Client: The target is the Mut7-C RNAse domain-containing protein from Pseudomonadota.

Target sequence: MKLLCDAMLKGLARWLRAAGYDTELPRPDESDRDIIERARHEGRWLVTRDRKLLEFRHADETVRHLQANSLDDCVVELSARLSIDWQYRPFSRCLLCNRPLEPVPEARREAVPVDVRDQALWQCPACGRLYWEGSHVRRMRHRLEDFTRKIRG

Starting minibinder sequence: QSKEDIFEFLLMSVSNVALIEIENLDLKKLIKENPEDFDEIKKLAKKHGIDYEEVLKKFKKEMEEELKKQ

Predicted complex (target, then binder):
Amino acid sequence: MKLLCDAMLKGLARWLRAAGYDTELPRPDESDRDIIERARHEGRWLVTRDRKLLEFRHADETVRHLQANSLDDCVVELSARLSIDWQYRPFSRCLLCNRPLEPVPEARREAVPVDVRDQALWQCPACGRLYWEGSHVRRMRHRLEDFTRKIRG
Amino acid sequence: QSKEDIFEFLLMSVSNVALIEIENLDLKKLIKENPEDFDEIKKLAKKHGIDYEEVLKKFKKEMEEELKKQ
């Protein structure tokens, strides 16, 4: 499953990426028509809060409109419409770049504090952001578990 | 591992806590809402002789520079 979230849903998109889903955002100069056509071309569900996107041709095949305003309500509403596993492949993708993460090269591992060096270290091949099992990642893993519990009831 | 390398790691750690709260980022609010994350960053800075407040100051400057590009 691949997704494209509109600009009003950047937070949701990052959590979908945290769960391991290929989730794109609009490019700066894309029109509504461009966004829908890209979503169709790339086989993506277009997730949006903009009701106007439902008026485009073939919107029923491509667009999923969310009424929710909060992240938690978006998670529940989206999960009712798509089969999302919020623990699919946690932390397998860069939250900013949507690129699959890769192991950190040995030379970069030497620049990391010794306190952190001996664990699994991952990096984004595009922006270089480092991922490791710190308190931030542990809290985000727990929140992905909370999303799973929330959609089950 | 140099002090500069550790400083850059700590700066990235702060940035990682901020990943999901891009809009209207307020550093004081970020710290208040994520106390365990910032306690961990602060302890690591102290252990390695890095000035934690300089890490926060650098992060705030970089965020302000990103906002000016809009």

Consultant: All structures and binding outcomes here are predictions from modeled complexes, not measurements.

Client: Is the binder mutant M12→N/H48→Y better than the starting design, worse, or tied?

Consultant: Better, by prediction, so it becomes the incumbent, the design that further changes build on. In binder helix 1, M12 rests against the target's R129 and L130, while N12 stays against L130 and hydrogen bonds to its backbone. In helix 3, Y48 keeps the histidine's hydrogen bond to target D115 and also reaches P113 and the V114 backbone. The new backbone bonds may position the binder more precisely, though neither change can be credited alone.

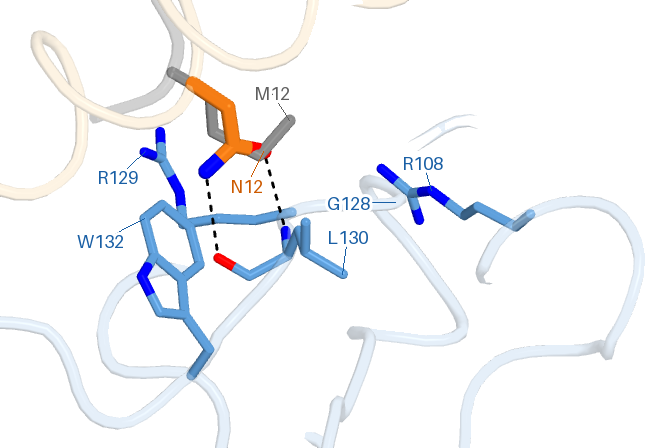
Binder change M12→N beside target R129, L130 and W132, with the old side chain gray, the new one orange and target residues blue. Here and below, any dashes link polar atoms that lie close in one sampled model; the text counts only contacts that most of the models share.

Client: How would Q1→D/N16→R alter engagement with the target?

Consultant: It greatly weakens predicted engagement, and the incumbent stays. Q1, at the binder's tip, touches target A111 and hydrogen bonds to R117. N16, in helix 1, bonds to target R129, H136 and the L130 backbone. The mutant cannot be placed reliably, so its contacts are unknown. A long, positive arginine plausibly fits poorly beside R129, but D1 may contribute too.

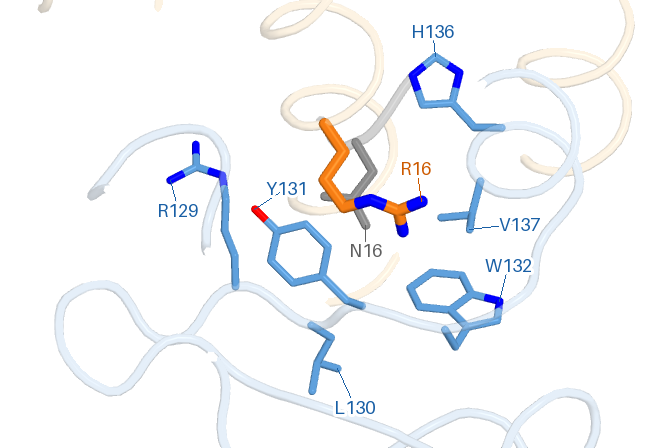
Binder change N16→R among target R129, L130, W132 and H136.

Client: Is S13→V/I22→T an improvement over the incumbent?

Consultant: No, it is a predicted step backward and is set aside. S13 in helix 1 lies against target W132, and I22 in the following loop against target G11. Each replacement only grazes its partner. Branched valine may sit awkwardly against the tryptophan, while threonine offers less nonpolar reach than isoleucine.

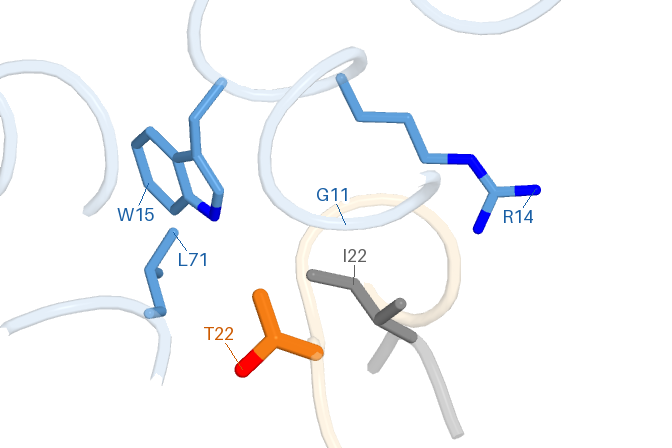
Binder change I22→T near target G11, R14, W15 and L71.

Client: Up, down or flat: where does I6→S/Y48→K take binding?

Consultant: Sharply down in the prediction, so neither change is kept. I6 in helix 1 and Y48 in helix 3 both lean on target P113. Serine hardly reaches it, and lysine forms a salt bridge with target D115 but gives up P113 and the V114 backbone. A charge pair apparently cannot make up for what is lost around the proline.

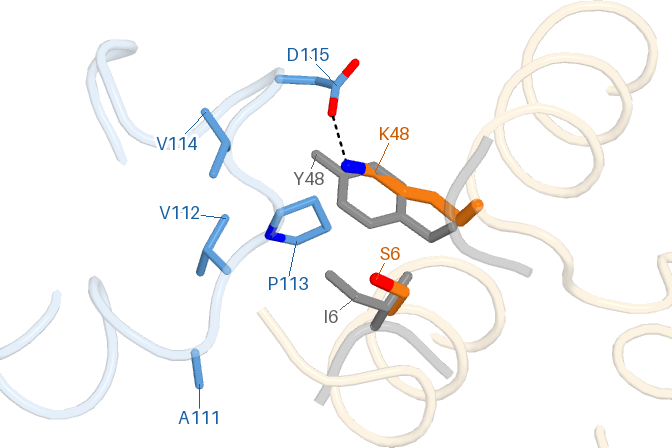
Binder changes Y48→K/I6→S along target A111 to D115.

Client: If N12→R/V17→E were the only difference from the incumbent, would binding stay the same?

Consultant: No, it is expected to fall steeply, and the incumbent holds. In helix 1, N12 bonds to the target's L130 backbone, while V17 just brushes H136. There is no trustworthy arrangement of this mutant to inspect. Repulsion between the new arginine and target R129 is one possibility, but the glutamate's role is unresolved.

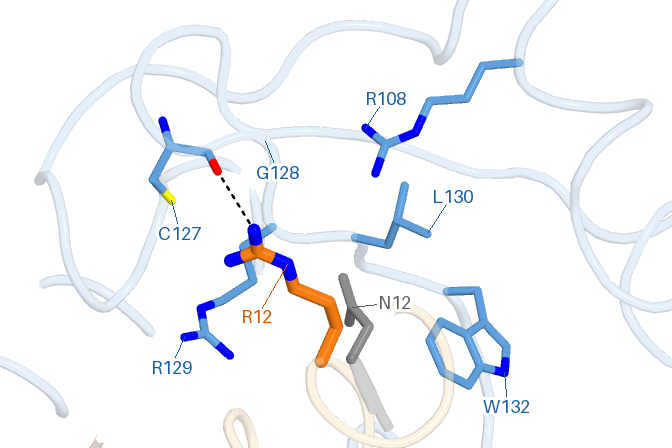
Binder change N12→R near target R108, R129 and L130.

Client: How would you tag N12→I/I20→D: better, worse or tie?

Consultant: Worse, as modeled, so it is dropped. Both sites are in helix 1. I12 touches target L130 and W132, but its side chain cannot make asparagine's backbone bond. D20 contacts target W15 where isoleucine met M140, and binder N16 loses its packing against R129. Any of these losses could matter.

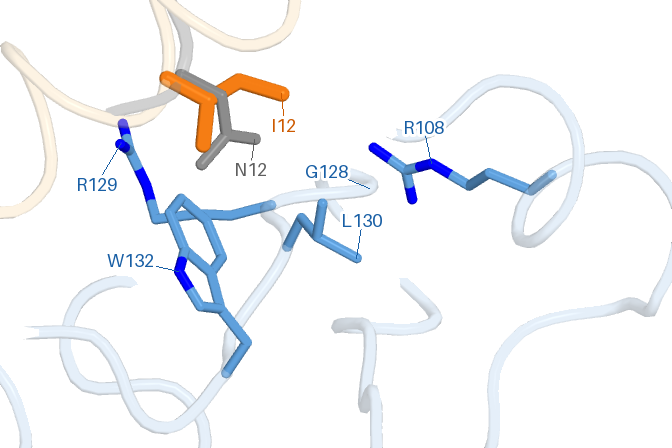
Binder change N12→I beside target R129, L130 and W132.

Client: What would D5→S/F9→L/S15→G/E40→R do to engagement?

Consultant: Predicted engagement becomes far weaker, and the incumbent remains. In helix 1, F9 nestles among target V112, P113, V116, L130 and W132, whereas leucine retains only V116 and W132. S5 loses target A111, and G15 loses the hydrogen bond to R129. In helix 3, R40 gives up glutamate's bond to target S135. The binder also shifts position. Underfilling the hydrophobic patch is a likely factor, though glycine can also destabilize a helix.

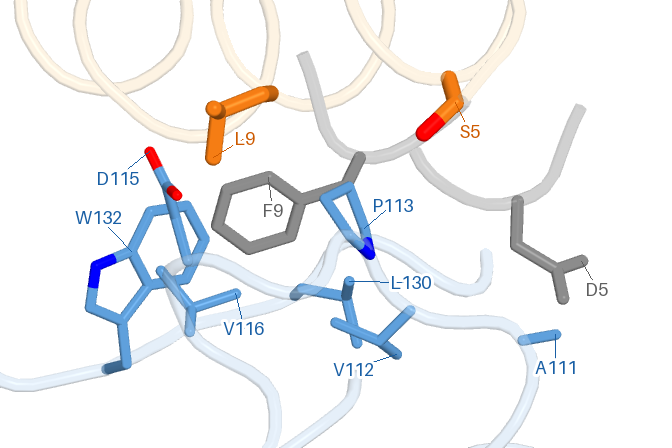
Binder changes F9→L/D5→S with target A111, P113, V116 and W132.

Client: Does Q1→F/F9→Y/N16→Q/D37→E improve on the incumbent?

Consultant: No, it is a large predicted step backward and is discarded. The changes affect Q1's bond to target R117, F9's hydrophobic seat, N16's hydrogen bonds and, in helix 3, D37's links to target S135 and R139. No dependable binding geometry emerges, so contacts cannot identify the cause. Tyrosine's hydroxyl may be hard to bury, and the longer glutamine and glutamate may overshoot their partners.

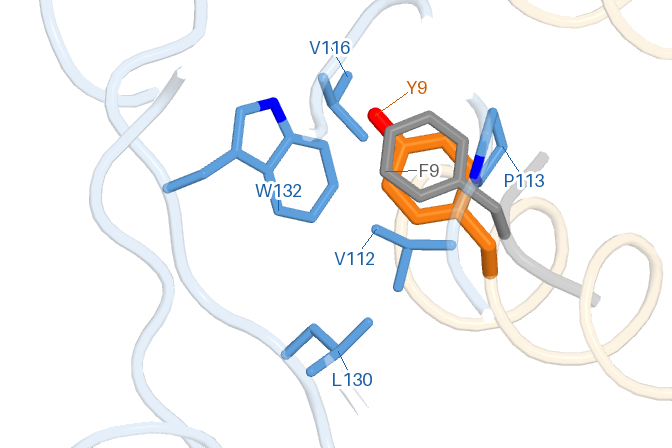
Binder change F9→Y among target V112, P113, V116, L130 and W132.

Client: Does binding go up, down or stay flat with I20→E/N34→Y?

Consultant: Up, by prediction, and this mutant becomes the incumbent. E20 keeps isoleucine's contact with target M140, adds H136 and forms a salt bridge with R139. In a binder loop, Y34 lies against R139 where asparagine hydrogen bonded to it. Binder D37 loses its bond to target S135. Glutamate seems long enough to combine packing with charge pairing, which the earlier D20 does not achieve, but tyrosine may share the credit.

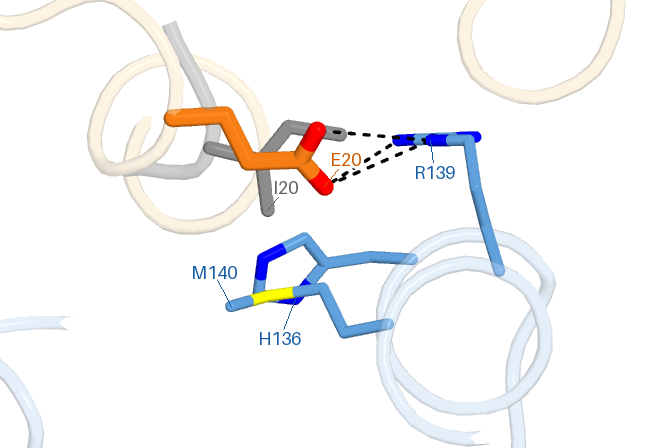
Binder change I20→E beside target H136, R139 and M140.

Client: With Q1→G/N12→A/L44→Y/K47→V as the only difference, would binding be unchanged?

Consultant: No, it is predicted to decrease, so the incumbent stands. G1 trades target A111 and R117 for a backbone bond with E110, and A12 lets go of target L130. In helix 3, Y44 reaches target P113 and bonds to D115, which leucine only skims. However, V47 loses the salt bridge to D115, and binder Y48 loses its bond there too. The new contacts apparently fail to repay the losses.

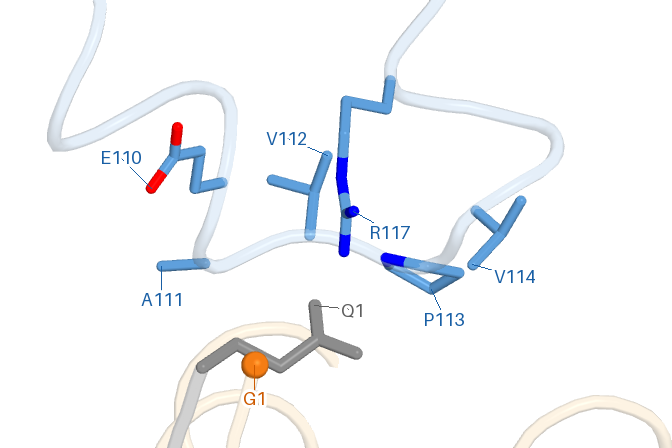
Binder change Q1→G near target E110, A111 and R117.

Client: Better, worse or tie for S15→L/E53→K?

Consultant: Worse in the prediction, leaving the incumbent in place. L15 replaces serine's hydrogen bond to target R129 with simple packing, and binder N16 stops packing against that arginine. Position 53, in helix 4, has no lasting target contact with either side chain. Leaving R129 short of a polar partner may be the cost, although the charge reversal could act indirectly.

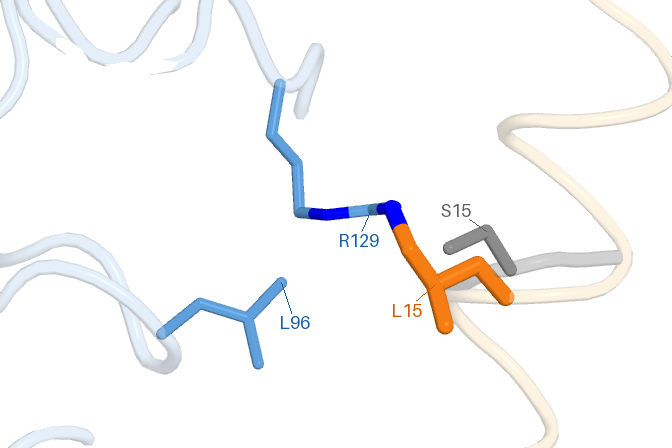
Binder change S15→L beside target L96 and R129.

Client: How would engagement respond to D37→H/K47→R?

Consultant: It is predicted to weaken greatly, so both helix 3 changes are dropped. H37 bonds to target S135 and touches H136, but aspartate's salt bridge to R139 disappears, as does the one from binder E20. R47 preserves lysine's bridge to target D115, though binder Y48 loses its bond there. Stripping R139 of its acidic partners looks the likeliest explanation.

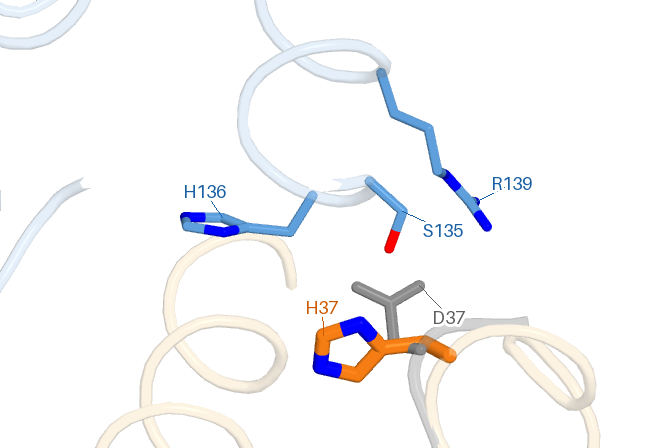
Binder change D37→H with target S135, H136 and R139.

Client: Would D5→T/S15→T be an improvement?

Consultant: No, the prediction is a step backward, and the incumbent is retained. In helix 1, T5 touches target A111 just as aspartate does, while T15 rests on R129 without serine's hydrogen bond. Binder Q1 also loses its bond to target R117, and N16 its packing on R129. Losing polar contacts and a negative charge may be unhelpful against such an arginine-rich surface.

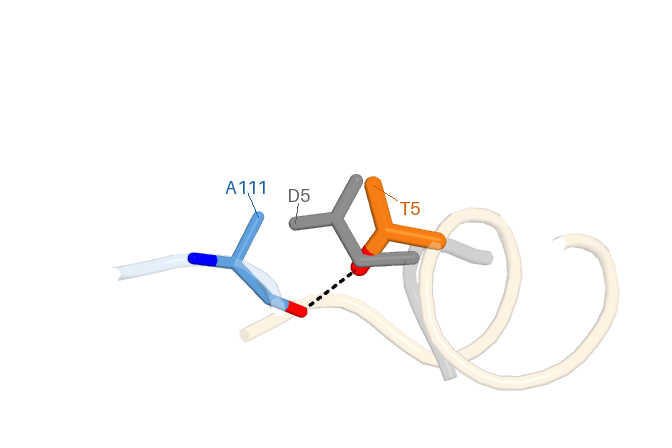
Binder change D5→T next to target A111.

Client: Up, down or flat for Y34→Q/Y48→F?

Consultant: Down, as computed, so both tyrosines stay. Q34 still lies against target R139 and adds a hydrogen bond. F48 keeps target P113 but, lacking the hydroxyl, loses the bonds to D115 and the V114 backbone. That suggests the hydroxyl matters, although contacts also rearrange at binder Q1 and E20, and the changes are not separated.

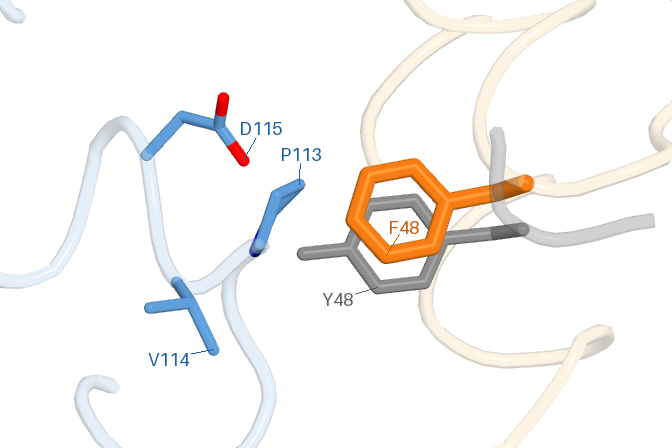
Binder change Y48→F beside target P113, V114 and D115.

Client: If only L19→D/E66→K distinguished a mutant from the incumbent, would binding remain the same?

Consultant: Yes, predicted binding is about the same, and the incumbent keeps its place. In helix 1, L19 lies against target R14, L95 and R129. D19 keeps the backbone bond to R14, touches L96 and forms a salt bridge with R129, while binder S15 loses its bond to that arginine. In helix 4, E66 has no stable contact, but K66 brings positive charge near R129. Gains and losses may cancel.

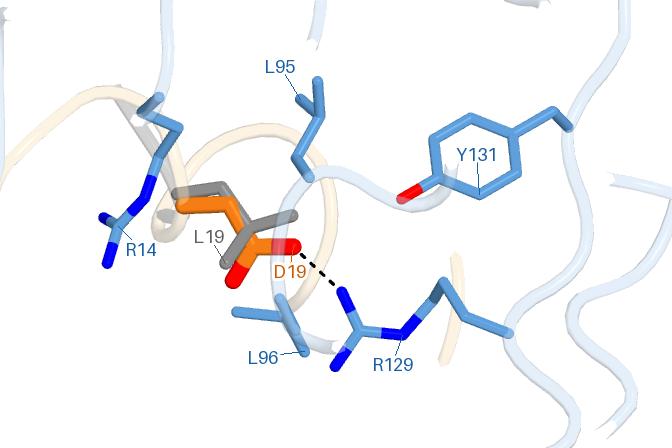
Binder change L19→D among target R14, L95, L96 and R129.

Client: Which tag fits S13→A/S15→L/L19→D/E53→K: better, worse or tie?

Consultant: Better, by prediction, making it the incumbent. A13 keeps serine's contact with target W132. L15 trades a hydrogen bond for packing on target R129, while D19 gives up leucine's packing there for a salt bridge. K53 still makes no consistent contact. Since S15→L/E53→K fares worse by itself, context seems to matter: D19 may satisfy the arginine's charge, freeing L15 to lie along it. Alanine may also steady the helix, and no change is isolated.

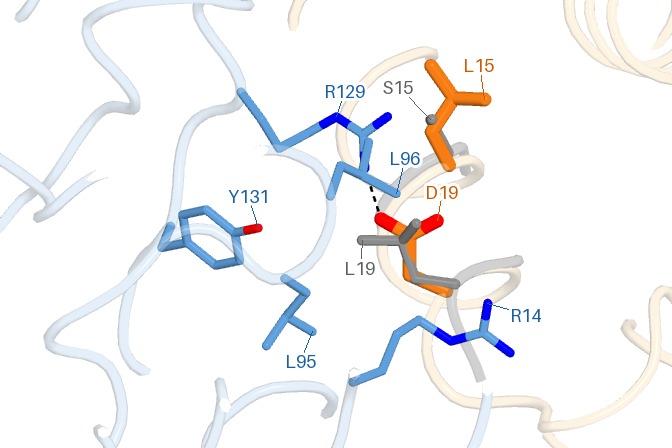
Binder changes L19→D/S15→L with target R14, L95, L96 and R129.

Client: Which design comes out best overall?

Consultant: That last mutant, which is predicted to bind far better than the starting design. It carries M12→N/S13→A/S15→L/L19→D/I20→E/N34→Y/H48→Y/E53→K.

Final sequence: QSKEDIFEFLLNAVLNVADEEIENLDLKKLIKEYPEDFDEIKKLAKKYGIDYKEVLKKFKKEMEEELKKQ

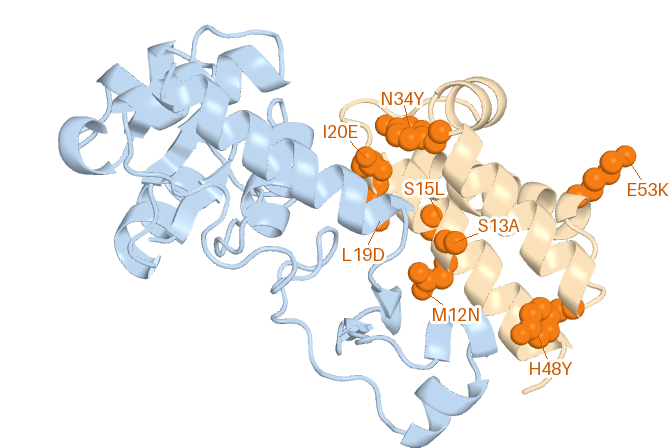
The whole final complex, with the target pale blue, the binder pale orange and side chains that differ from the start as orange spheres.

Client: What does this target want from a binder?

Consultant: The predictions favor a hydrophobic center surrounded by well-placed polar groups, though every mutant combines changes, so single-position preferences are inferences. Binder F9 fills the patch between target V112, P113, V116, L130 and W132, with I6 also covering P113 and a small residue at 13 against W132. Asparagines at binder 12 and 16 bond to the target's L130 backbone. Tyrosine at 48 offers a ring to target P113 and a hydroxyl to V114 and D115.

Around that center, they favor complementary charges supported by packing: binder E20 and D37 with Y34 at target R139, binder D19 together with L15 at target R129, and binder K47 at target D115.

They disfavor mutants that shrink binder positions 6 or 9, put arginine at 12 or 16, remove the acid at 37 or strip the hydroxyl from 48. Giving up serine at 15 is favored only in the design that also has A13 and the acidic D19 to partner the target's R129.